Designing an antibody against L-rhamnose mutarotase

How does an antibody hold on to a surface covered in charges? Our site on L-rhamnose mutarotase is mostly helical, with acidic and basic side chains close together and little hydrophobic surface between them. Water already serves those polar groups well, so a binder has to make up for the water it displaces.

Here is the target: MQRVCFTMNLQPDRIDDYLAAHQDVWPEMLEALRTTGWQNYSLFLRPDDGLVVGYLETDDFDRARELMANTAVNEKWQSRMAQYFDTGTDPDTAMTVLDDYFHLA

And here are the starting antibody's variable domains: VH: EVQLVQSGAEVKKPGSSVKVSCKASGGSFRDKSYSWVRQAPGQGLEWMGGILPGLDKINYAQKFQGRVTITADESTSTAYMELSSLRSEDTAVYYCARTSGPPDPTIIWGQGTLVTVSS VL: NFMLTQPHSVSESPGKTVTISCTRSSGKGEAFFVYWYQQRPGSAPTTVIYRNSNRASGVPDRFSGSIDSSSNSASLTISGLKTEDEADYYCQSNDVDLEVMVFGGGTKLTVL

Backbone model:
Amino acid sequence: MQRVCFTMNLQPDRIDDYLAAHQDVWPEMLEALRTTGWQNYSLFLRPDDGLVVGYLETDDFDRARELMANTAVNEKWQSRMAQYFDTGTDPDTAMTVLDDYFHLA
Amino acid sequence: EVQLVQSGAEVKKPGSSVKVSCKASGGSFRDKSYSWVRQAPGQGLEWMGGILPGLDKINYAQKFQGRVTITADESTSTAYMELSSLRSEDTAVYYCARTSGPPDPTIIWGQGTLVTVSS
Amino acid sequence: NFMLTQPHSVSESPGKTVTISCTRSSGKGEAFFVYWYQQRPGSAPTTVIYRNSNRASGVPDRFSGSIDSSSNSASLTISGLKTEDEADYYCQSNDVDLEVMVFGGGTKLTVL
């Protein structure tokens, strides 16, 4: 089981809209995350600057990430979310994976 | 470098079947989406169906449901498309295509397989 | 599922700019991704633009893509036209509800 932490940066003036979009995540999107292996998945936000921190657990993150990216529901979701990020790209391409350097069981 | 290498050209009689292969190199085979797209002479591109092997997800264009079967063999990194009950209007070049994977979900195309249906 | 409509053909002189349109038949105002492919005679298609505006690796800067959600359309723009740009161009989008790929009818670009 890998522990994965990543960051993304929202456009500061779009934070409220981004949060609103996550209040009604489609059931098909949630099922795709489960079936592609995203477990114990949480998103955290620092509202001052729009820093998003994601945490998940998975057996193989490279596999989970690639499978998820190739689902139809993810393409639809990302086409709607792309507007909220600084790079002007969808969240699939905005992710910076952090090193796991300490763990207390 | 990712490449998709398809099986060679085929000549078939009406009423028979054809099975075209698409061997992928580079990266994980099962985690990518593979599509089959055909092009009749002088015509445009027509999607037939696709497969995401890692989720056992297969979708067919309505036009081809009942005649097309798409499969994947993870042990050989090969996707297959079989078209049955062939007619002369099925004469076309058949392409496989797949995503290159994150972060840039571009489409990579195979070289094409000419299938000629003639009596 | 929806349809994608492209002009049958466009032409322009070398050095000039051409725009190829791609109009989606339904879902106006909803965000969507459009992909563009170039196909030279006798060759397999190659990707030019993915997800509306991103150039595939090796594609010159003179190729650009854009989307207009209010008109439910996408555009491929080629500036500084060269004779090697003469090809068929296809737009493509996914109907994610039906989980199918939809291609436009294709546009033949002639460089006079």
């Amino acid at each position: 089981m890998q522990r994965v932490c990543f960051t993304m940066n929202l456009q500061p003036d779009r934070i409220d809209d981004y949060l609103a979009a996550h209040q009604d995540v489609w059931p098909e999107m949630l099922e795709a995350l489960r079936t592609t292996g995203w477990q114990n998945y949480s998103l955290f936000l620092r509202p001052d600057d729009g820093l998003v921190v994601g945490y998940l657990e998975t057996d193989d993150f490279d596999r989970a990430r690639e499978l998820m990216a190739n689902t139809a529901v993810n393409e639809k979701w990302q086409s709607r979310m792309a507007q909220y990020f600084d790079t002007g790209t969808d969240p699939d391409t905005a992710m910076t994976v952090l090193d796991d350097y300490f763990h207390l069981a | 470098e990712v490449q998709l290498v398809q099986s060679g050209a085929e000549v078939k009689k009406p009423g028979s079947s054809v099975k075209v292969s698409c061997k992928a190199s580079g990266g994980s085979f099962r985690d990518k989406s593979y599509s089959w797209v055909r092009q009749a002479p002088g015509q445009g591109l027509e999607w037939m169906g696709g497969i995401l092997p890692g989720l056992d997800k297969i979708n067919y264009a309505q036009k081809f449901q009942g005649r097309v079967t798409i499969t994947a063999d993870e042990s050989t990194s090969t996707a297959y498309m079989e078209l049955s009950s062939l007619r002369s209007e099925d004469t076309a070049v058949y392409y496989c295509a797949r995503t290159s994977g994150p972060p840039d979900p571009t489409i990579i195309w195979g070289q094409g397989t000419l299938v000629t249906v003639s009596s | 599922n929806f349809m994608l409509t492209q002009p049958h053909s466009v032409s322009e002189s070398p050095g000039k700019t051409v725009t190829i349109s791609c109009t989606r038949s339904s879902g106006k105002g909803e965000a969507f991704f459009v992909y563009w492919y170039q196909q030279r005679p006798g060759s397999a298609p190659t990707t030019v633009i993915y997800r509306n505006s991103n150039r595939a690796s090796g594609v010159p800067d003179r190729f650009s893509g854009s989307i207009d959600s209010s008109s439910n359309s996408a555009s491929l723009t080629i500036s500084g036209l060269k004779t090697e740009d003469e090809a068929d161009y296809y737009c493509q989008s996914n109907d994610v509800d039906l989980e199918v790929m939809v291609f436009g009818g294709g546009t033949k670009l002639t460089v006079l």

Every structure and effect is computed rather than measured, from comparisons of predicted interfaces. Numbering runs sequentially along each chain, and residues without a heavy-chain or light-chain label belong to the target.

We begin with heavy-chain S33Y and light-chain Y35F. The serine rests against N70, and the original tyrosine hydrogen-bonds to E75. Owing to these mutations, the predicted complex weakens, and we keep the starting design. No reliable pose emerges. Phenylalanine lacks the hydroxyl that bonds to E75, which may matter, though the new tyrosine could also be too bulky beside N70.

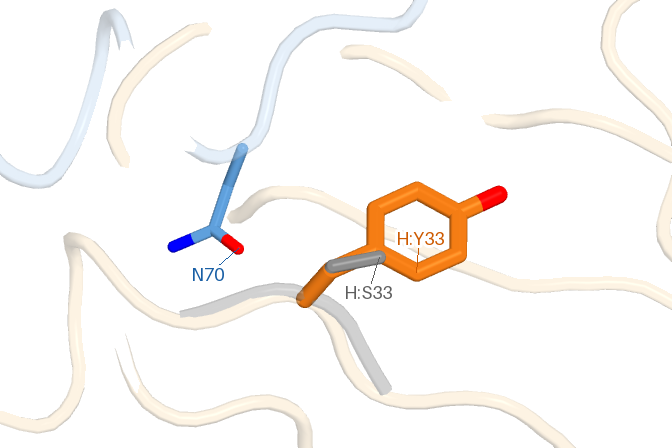
Heavy-chain S33Y near N70, with the old side chain gray, the new one orange and target residues blue. The close-ups each come from a single predicted structure, whose polar contacts are dashed; only those that persist from model to model count as bonds in the text.

Next comes light-chain Y35F/R51H. The tyrosine bonds to E75, while the arginine forms salt bridges with D90 and D92. The predicted affinity trails far behind that of the starting design, and the binding geometry is uncertain. Histidine is shorter than arginine and mostly neutral, so this pair probably gives up partners for two acidic patches at once.

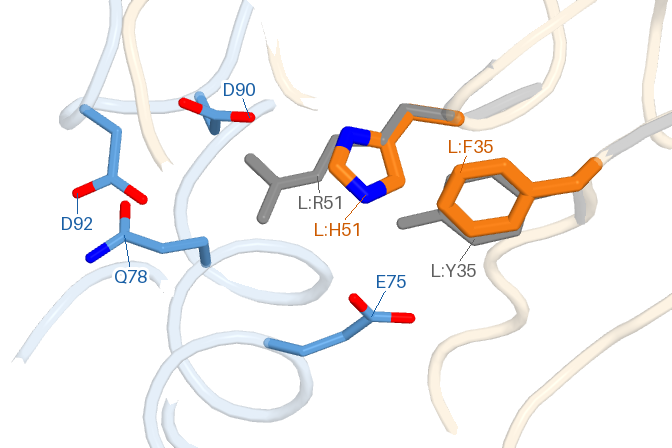
Light-chain Y35F/R51H laid onto the earlier pose, with E75, Q78, D90 and D92.

In light-chain A31G/F33T, we replace an alanine touching R80 and a phenylalanine lying across E75, Q78 and S79. In silico, affinity declines sharply relative to the start. The antibody cannot be placed with confidence, but both mutations shrink side chains, so lost packing is a plausible cause.

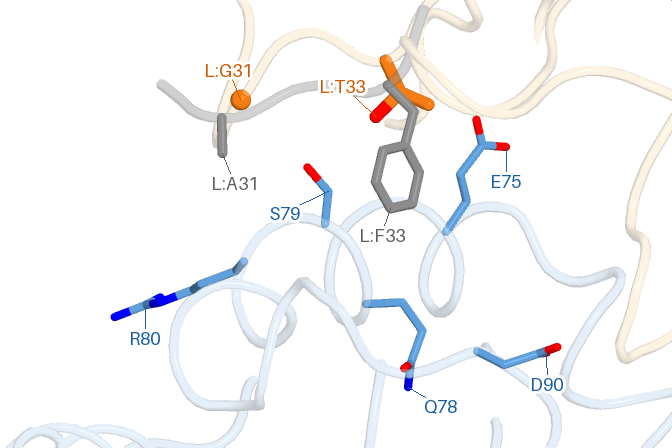
Light-chain A31G/F33T near E75, Q78, S79 and R80.

Now take heavy-chain P102V and light-chain A31P, where the old residues touch A69 and R80, respectively. Once these mutations are made, the modelled interaction is strengthened, and we carry both forward as the best design so far. The valine meets R65, the new proline covers S79 as well as R80, and heavy-chain S100 gains a hydrogen bond to E66. Removing one proline and adding another may help both loops fit, but we cannot divide the credit.

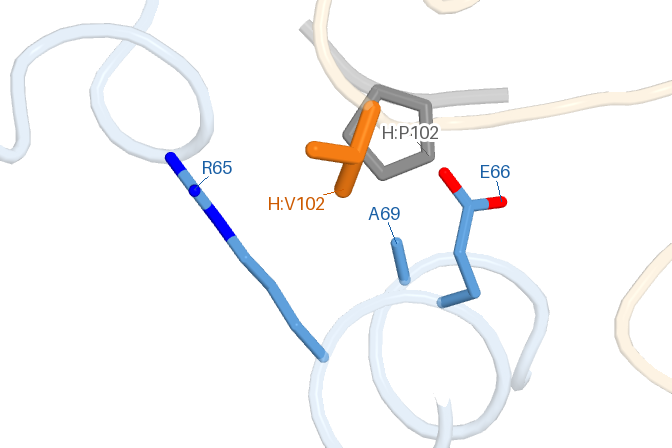
Heavy-chain P102V with R65, E66 and A69.

Heavy-chain D31V/L52T changes an aspartate lying against R63, E66 and L67, and a leucine touching L67 and N70. Predicted affinity is about maintained, and neither mutation is kept. Valine preserves the aspartate's contacts, including a backbone hydrogen bond to N70, suggesting that the charge is dispensable. Threonine makes no lasting contact, and contacts elsewhere with T36 and E66 disappear, at little apparent net cost.

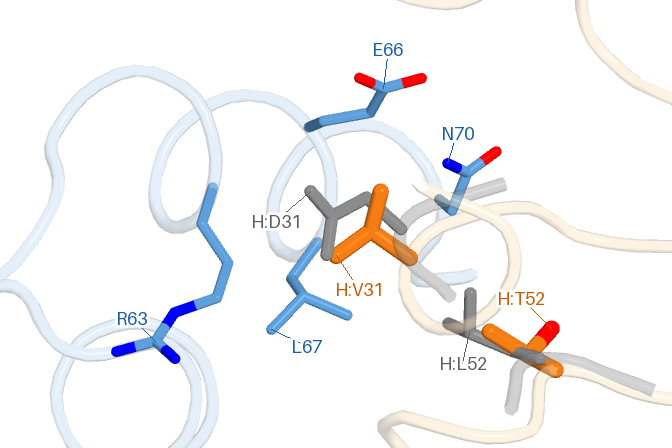
Heavy-chain D31V/L52T with R63, E66, L67 and N70.

Heavy-chain D31R changes the same aspartate, alongside light-chain S53I, whose serine has no stable target partner. With these mutations, the computed complex stays about as strong as before, so the best design so far stands. Arginine forms a salt bridge with D60 and keeps the backbone bond to N70, while isoleucine reaches G88. Losing the bond from heavy-chain S100 to E66 may offset those gains.

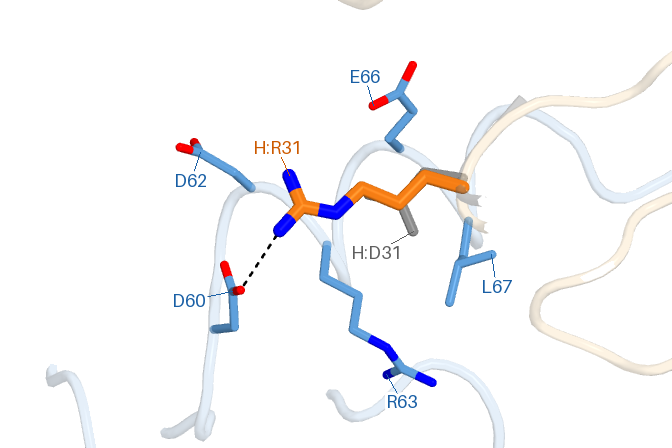
Heavy-chain D31R with D60, D62, R63 and E66.

Consider light-chain F33K/D97Q. The phenylalanine covers E75, Q78 and S79, and the aspartate pairs with K76. The expected affinity falls far short of that of the best design so far. We have no dependable pose, but lysine lacks the ring's flat face and neutral glutamine cannot form a salt bridge, so either could be responsible.

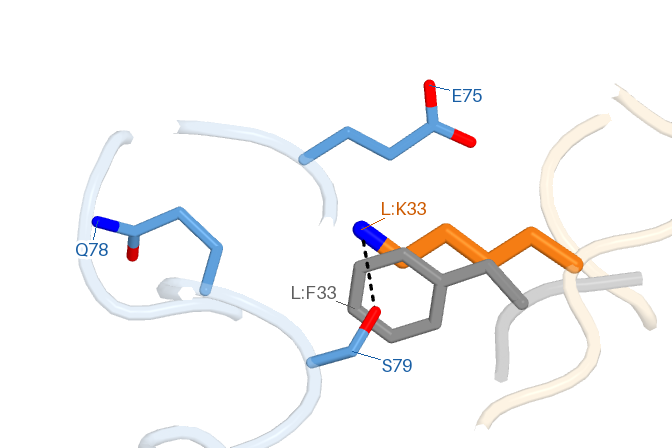
Light-chain F33K near E75, Q78 and S79.

We turn to heavy-chain S33L and light-chain V96H. The serine touches N70, and the valine sits against A72, E75 and K76. In silico, affinity improves, and both mutations join the best design so far. Leucine stays on N70, while histidine retains the valine's neighbors and adds a hydrogen bond to E75. The backbone of heavy-chain V102 also bonds to E66, although heavy-chain D31 leaves R63. The added bonds may explain the gain, with a possible contribution from leucine's larger surface.

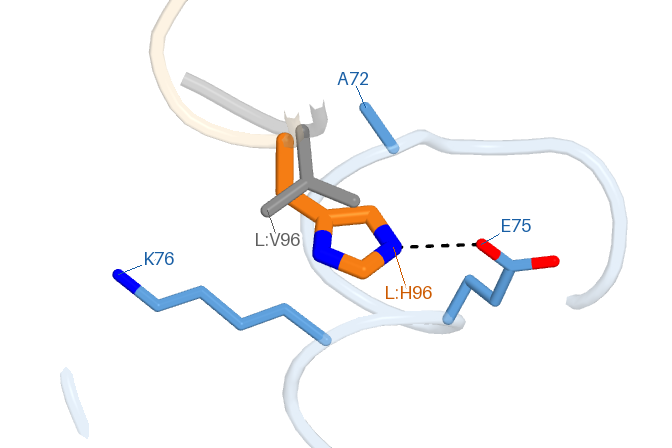
Light-chain V96H with A72, E75 and K76.

Heavy-chain L33I and light-chain E99R replace that leucine on N70 and a glutamate resting on A72. Once they are made, the predicted interaction is severely undermined. Both contacts survive, and arginine even adds a salt bridge to E28. However, heavy-chain D31 now sits near the like-charged E66, and heavy-chain V102 touches D92 but loses its bond to E66. A less favorable arrangement around E66 may outweigh the new bridge.

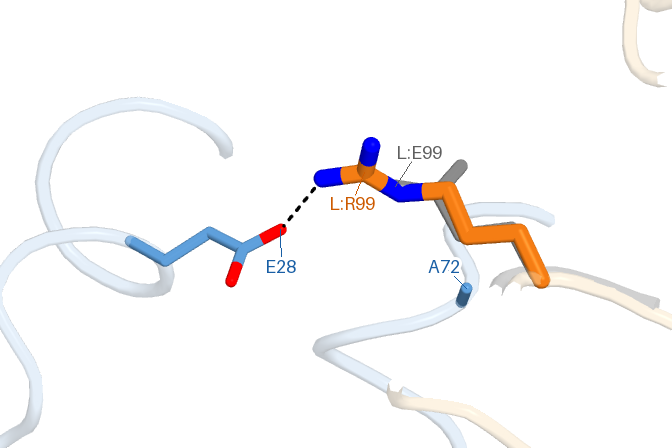
Light-chain E99R with E28 and A72.

In heavy-chain G54Y/L55D, the original glycine only grazes L67 and the leucine leans on T36. Computed affinity is roughly maintained, and we keep neither mutation. Tyrosine lies against R63 and L67, aspartate finds no steady partner, and heavy-chain L52 loses N70. Packing gained may simply balance packing lost.

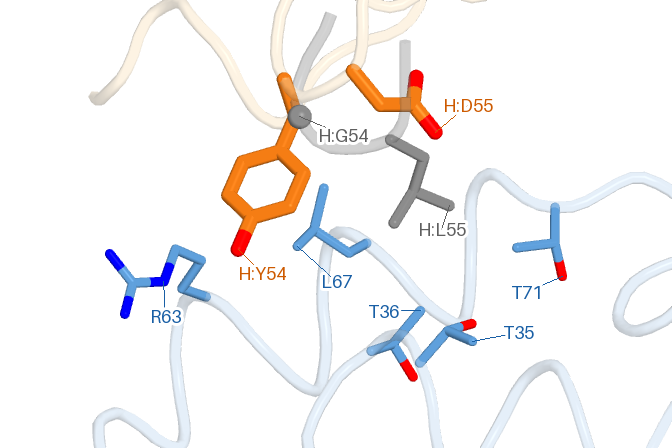
Heavy-chain G54Y/L55D with T36, R63 and L67.

Heavy-chain D31A/G54F changes that glycine again, together with the aspartate on E66 and L67. Owing to this pair, the modelled complex weakens greatly. Alanine keeps the aspartate's contacts and phenylalanine reaches R63 and L67, but heavy-chain L55 leaves T36 and heavy-chain V102 loses its bond to E66. With the light chain also gaining contacts, these changes do not readily explain so large a drop.

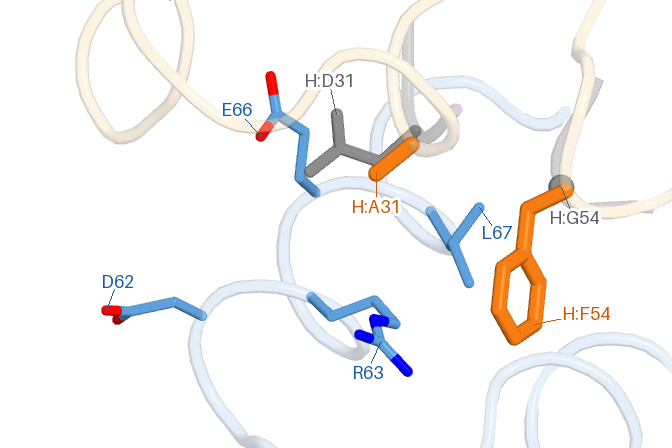
Heavy-chain D31A/G54F with R63, E66 and L67.

Next are heavy-chain L52N and light-chain F33N, replacing the leucine on L67 and N70 and the ring on E75, Q78 and S79. The predicted affinity trails that of the best design so far by a wide margin. No trustworthy pose is available, but small, polar asparagines are probably poor substitutes for these hydrophobic surfaces.

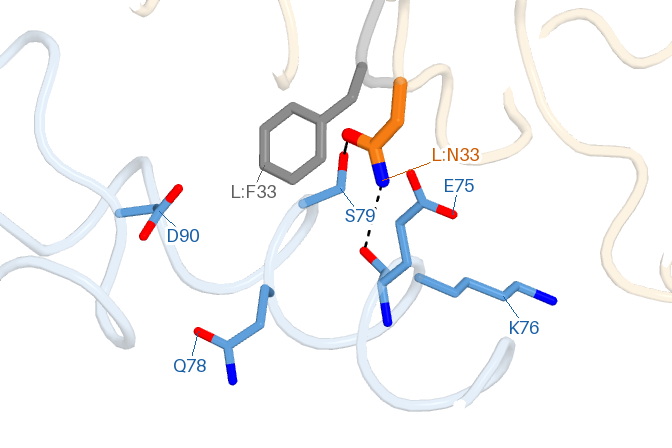
Light-chain F33N near E75, Q78 and S79.

Heavy-chain R30S/P103S replaces an arginine pressed against R63 and a proline that just brushes T93. In silico, affinity improves over the best design so far, and we carry both mutations forward. Heavy-chain S30 hydrogen-bonds to R63, while the other serine has no persistent contact. Trading repulsion between positive charges for a hydrogen bond is the likely reason, though removing the proline could also help its loop.

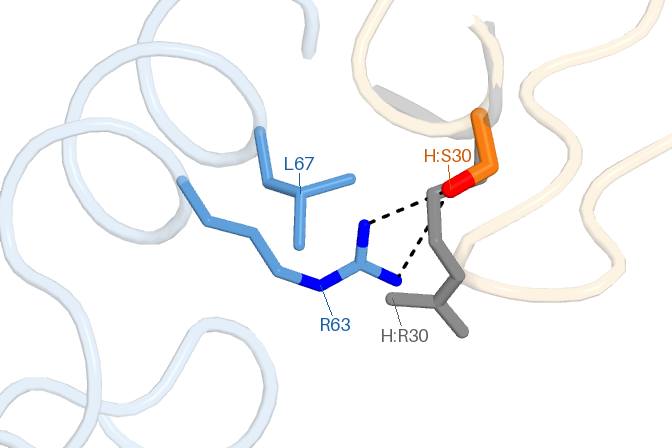
Heavy-chain R30S with R63 and L67.

With light-chain F33L/N94F, we change the ring, which now also touches T89, and an asparagine that hydrogen-bonds to E75. Predicted affinity decreases steeply. Leucine reaches only E75 and S79, and the new phenylalanine touches E75 without bonding to it. Light-chain H96 loses its bond to E75 too. Reduced packing and lost hydrogen bonds probably outweigh the salt bridges gained elsewhere.

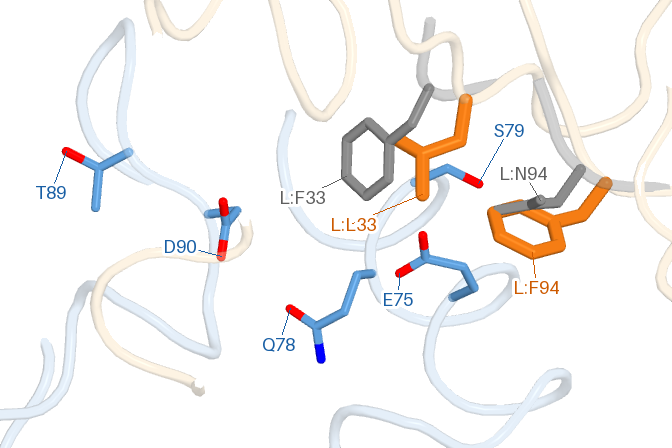
Light-chain F33L/N94F with E75, Q78, S79 and T89.

Heavy-chain D31A/L52Y replaces the aspartate on E66 and L67 and the leucine on L67 and N70. Once these mutations are made, the computed interaction is greatly undermined. Alanine preserves the old contacts, while tyrosine adds T71 and a hydrogen bond to the backbone of L67. Meanwhile, heavy-chain L33 leaves N70 and heavy-chain L55 leaves L67. The larger ring may displace its neighbors, although we cannot rule out a cost from the alanine.

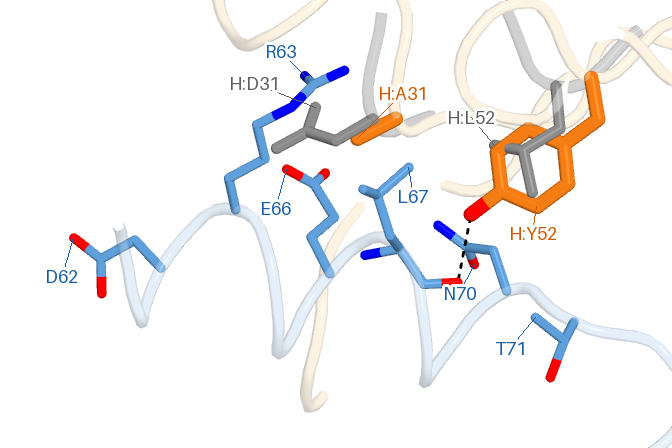
Heavy-chain D31A/L52Y with E66, L67, N70 and T71.

The best design overall carries heavy-chain R30S/S33L/P102V/P103S and light-chain A31P/V96H. It is predicted to bind far better than the start, with a confidently modelled interface.

Here is its sequence: VH: EVQLVQSGAEVKKPGSSVKVSCKASGGSFSDKLYSWVRQAPGQGLEWMGGILPGLDKINYAQKFQGRVTITADESTSTAYMELSSLRSEDTAVYYCARTSGVSDPTIIWGQGTLVTVSS VL: NFMLTQPHSVSESPGKTVTISCTRSSGKGEPFFVYWYQQRPGSAPTTVIYRNSNRASGVPDRFSGSIDSSSNSASLTISGLKTEDEADYYCQSNDHDLEVMVFGGGTKLTVL

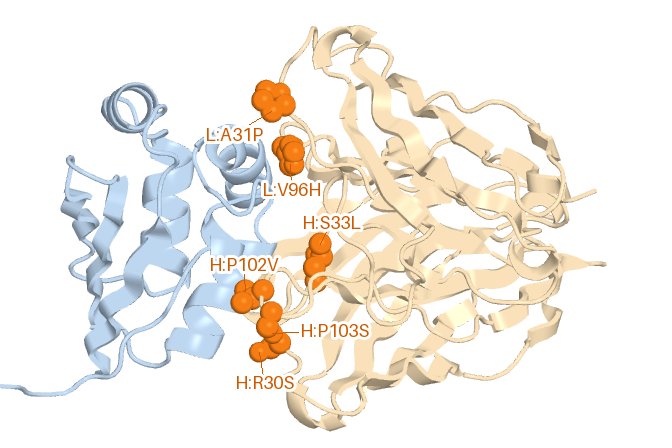
The final complex, with the target pale blue, the antibody pale orange and side chains that differ from the start as orange spheres.

So what does this target want? Around E75, the predictions favor hydrogen-bond donors, supplied by light-chain Y35, N94 and H96. Beside them they favor the aromatic ring of light-chain F33 and the compact light-chain P31, with complementary charges from light-chain R51 at D90 and light-chain D97 at K76. Across the site, they favor a small polar residue at heavy-chain position 30 facing R63, leucines at heavy-chain positions 33 and 52 around N70, and heavy-chain V102 against R65 and E66.

The mutations come in pairs, so verdicts on single positions remain inferences. Heavy-chain position 31 bonds through its backbone and appears to accept valine or arginine, yet both designs with alanine there fare poorly. The predictions argue against replacing the ring of light-chain F33, stripping donors from E75, placing like charges together, or crowding the leucines around N70 for the sake of an extra contact.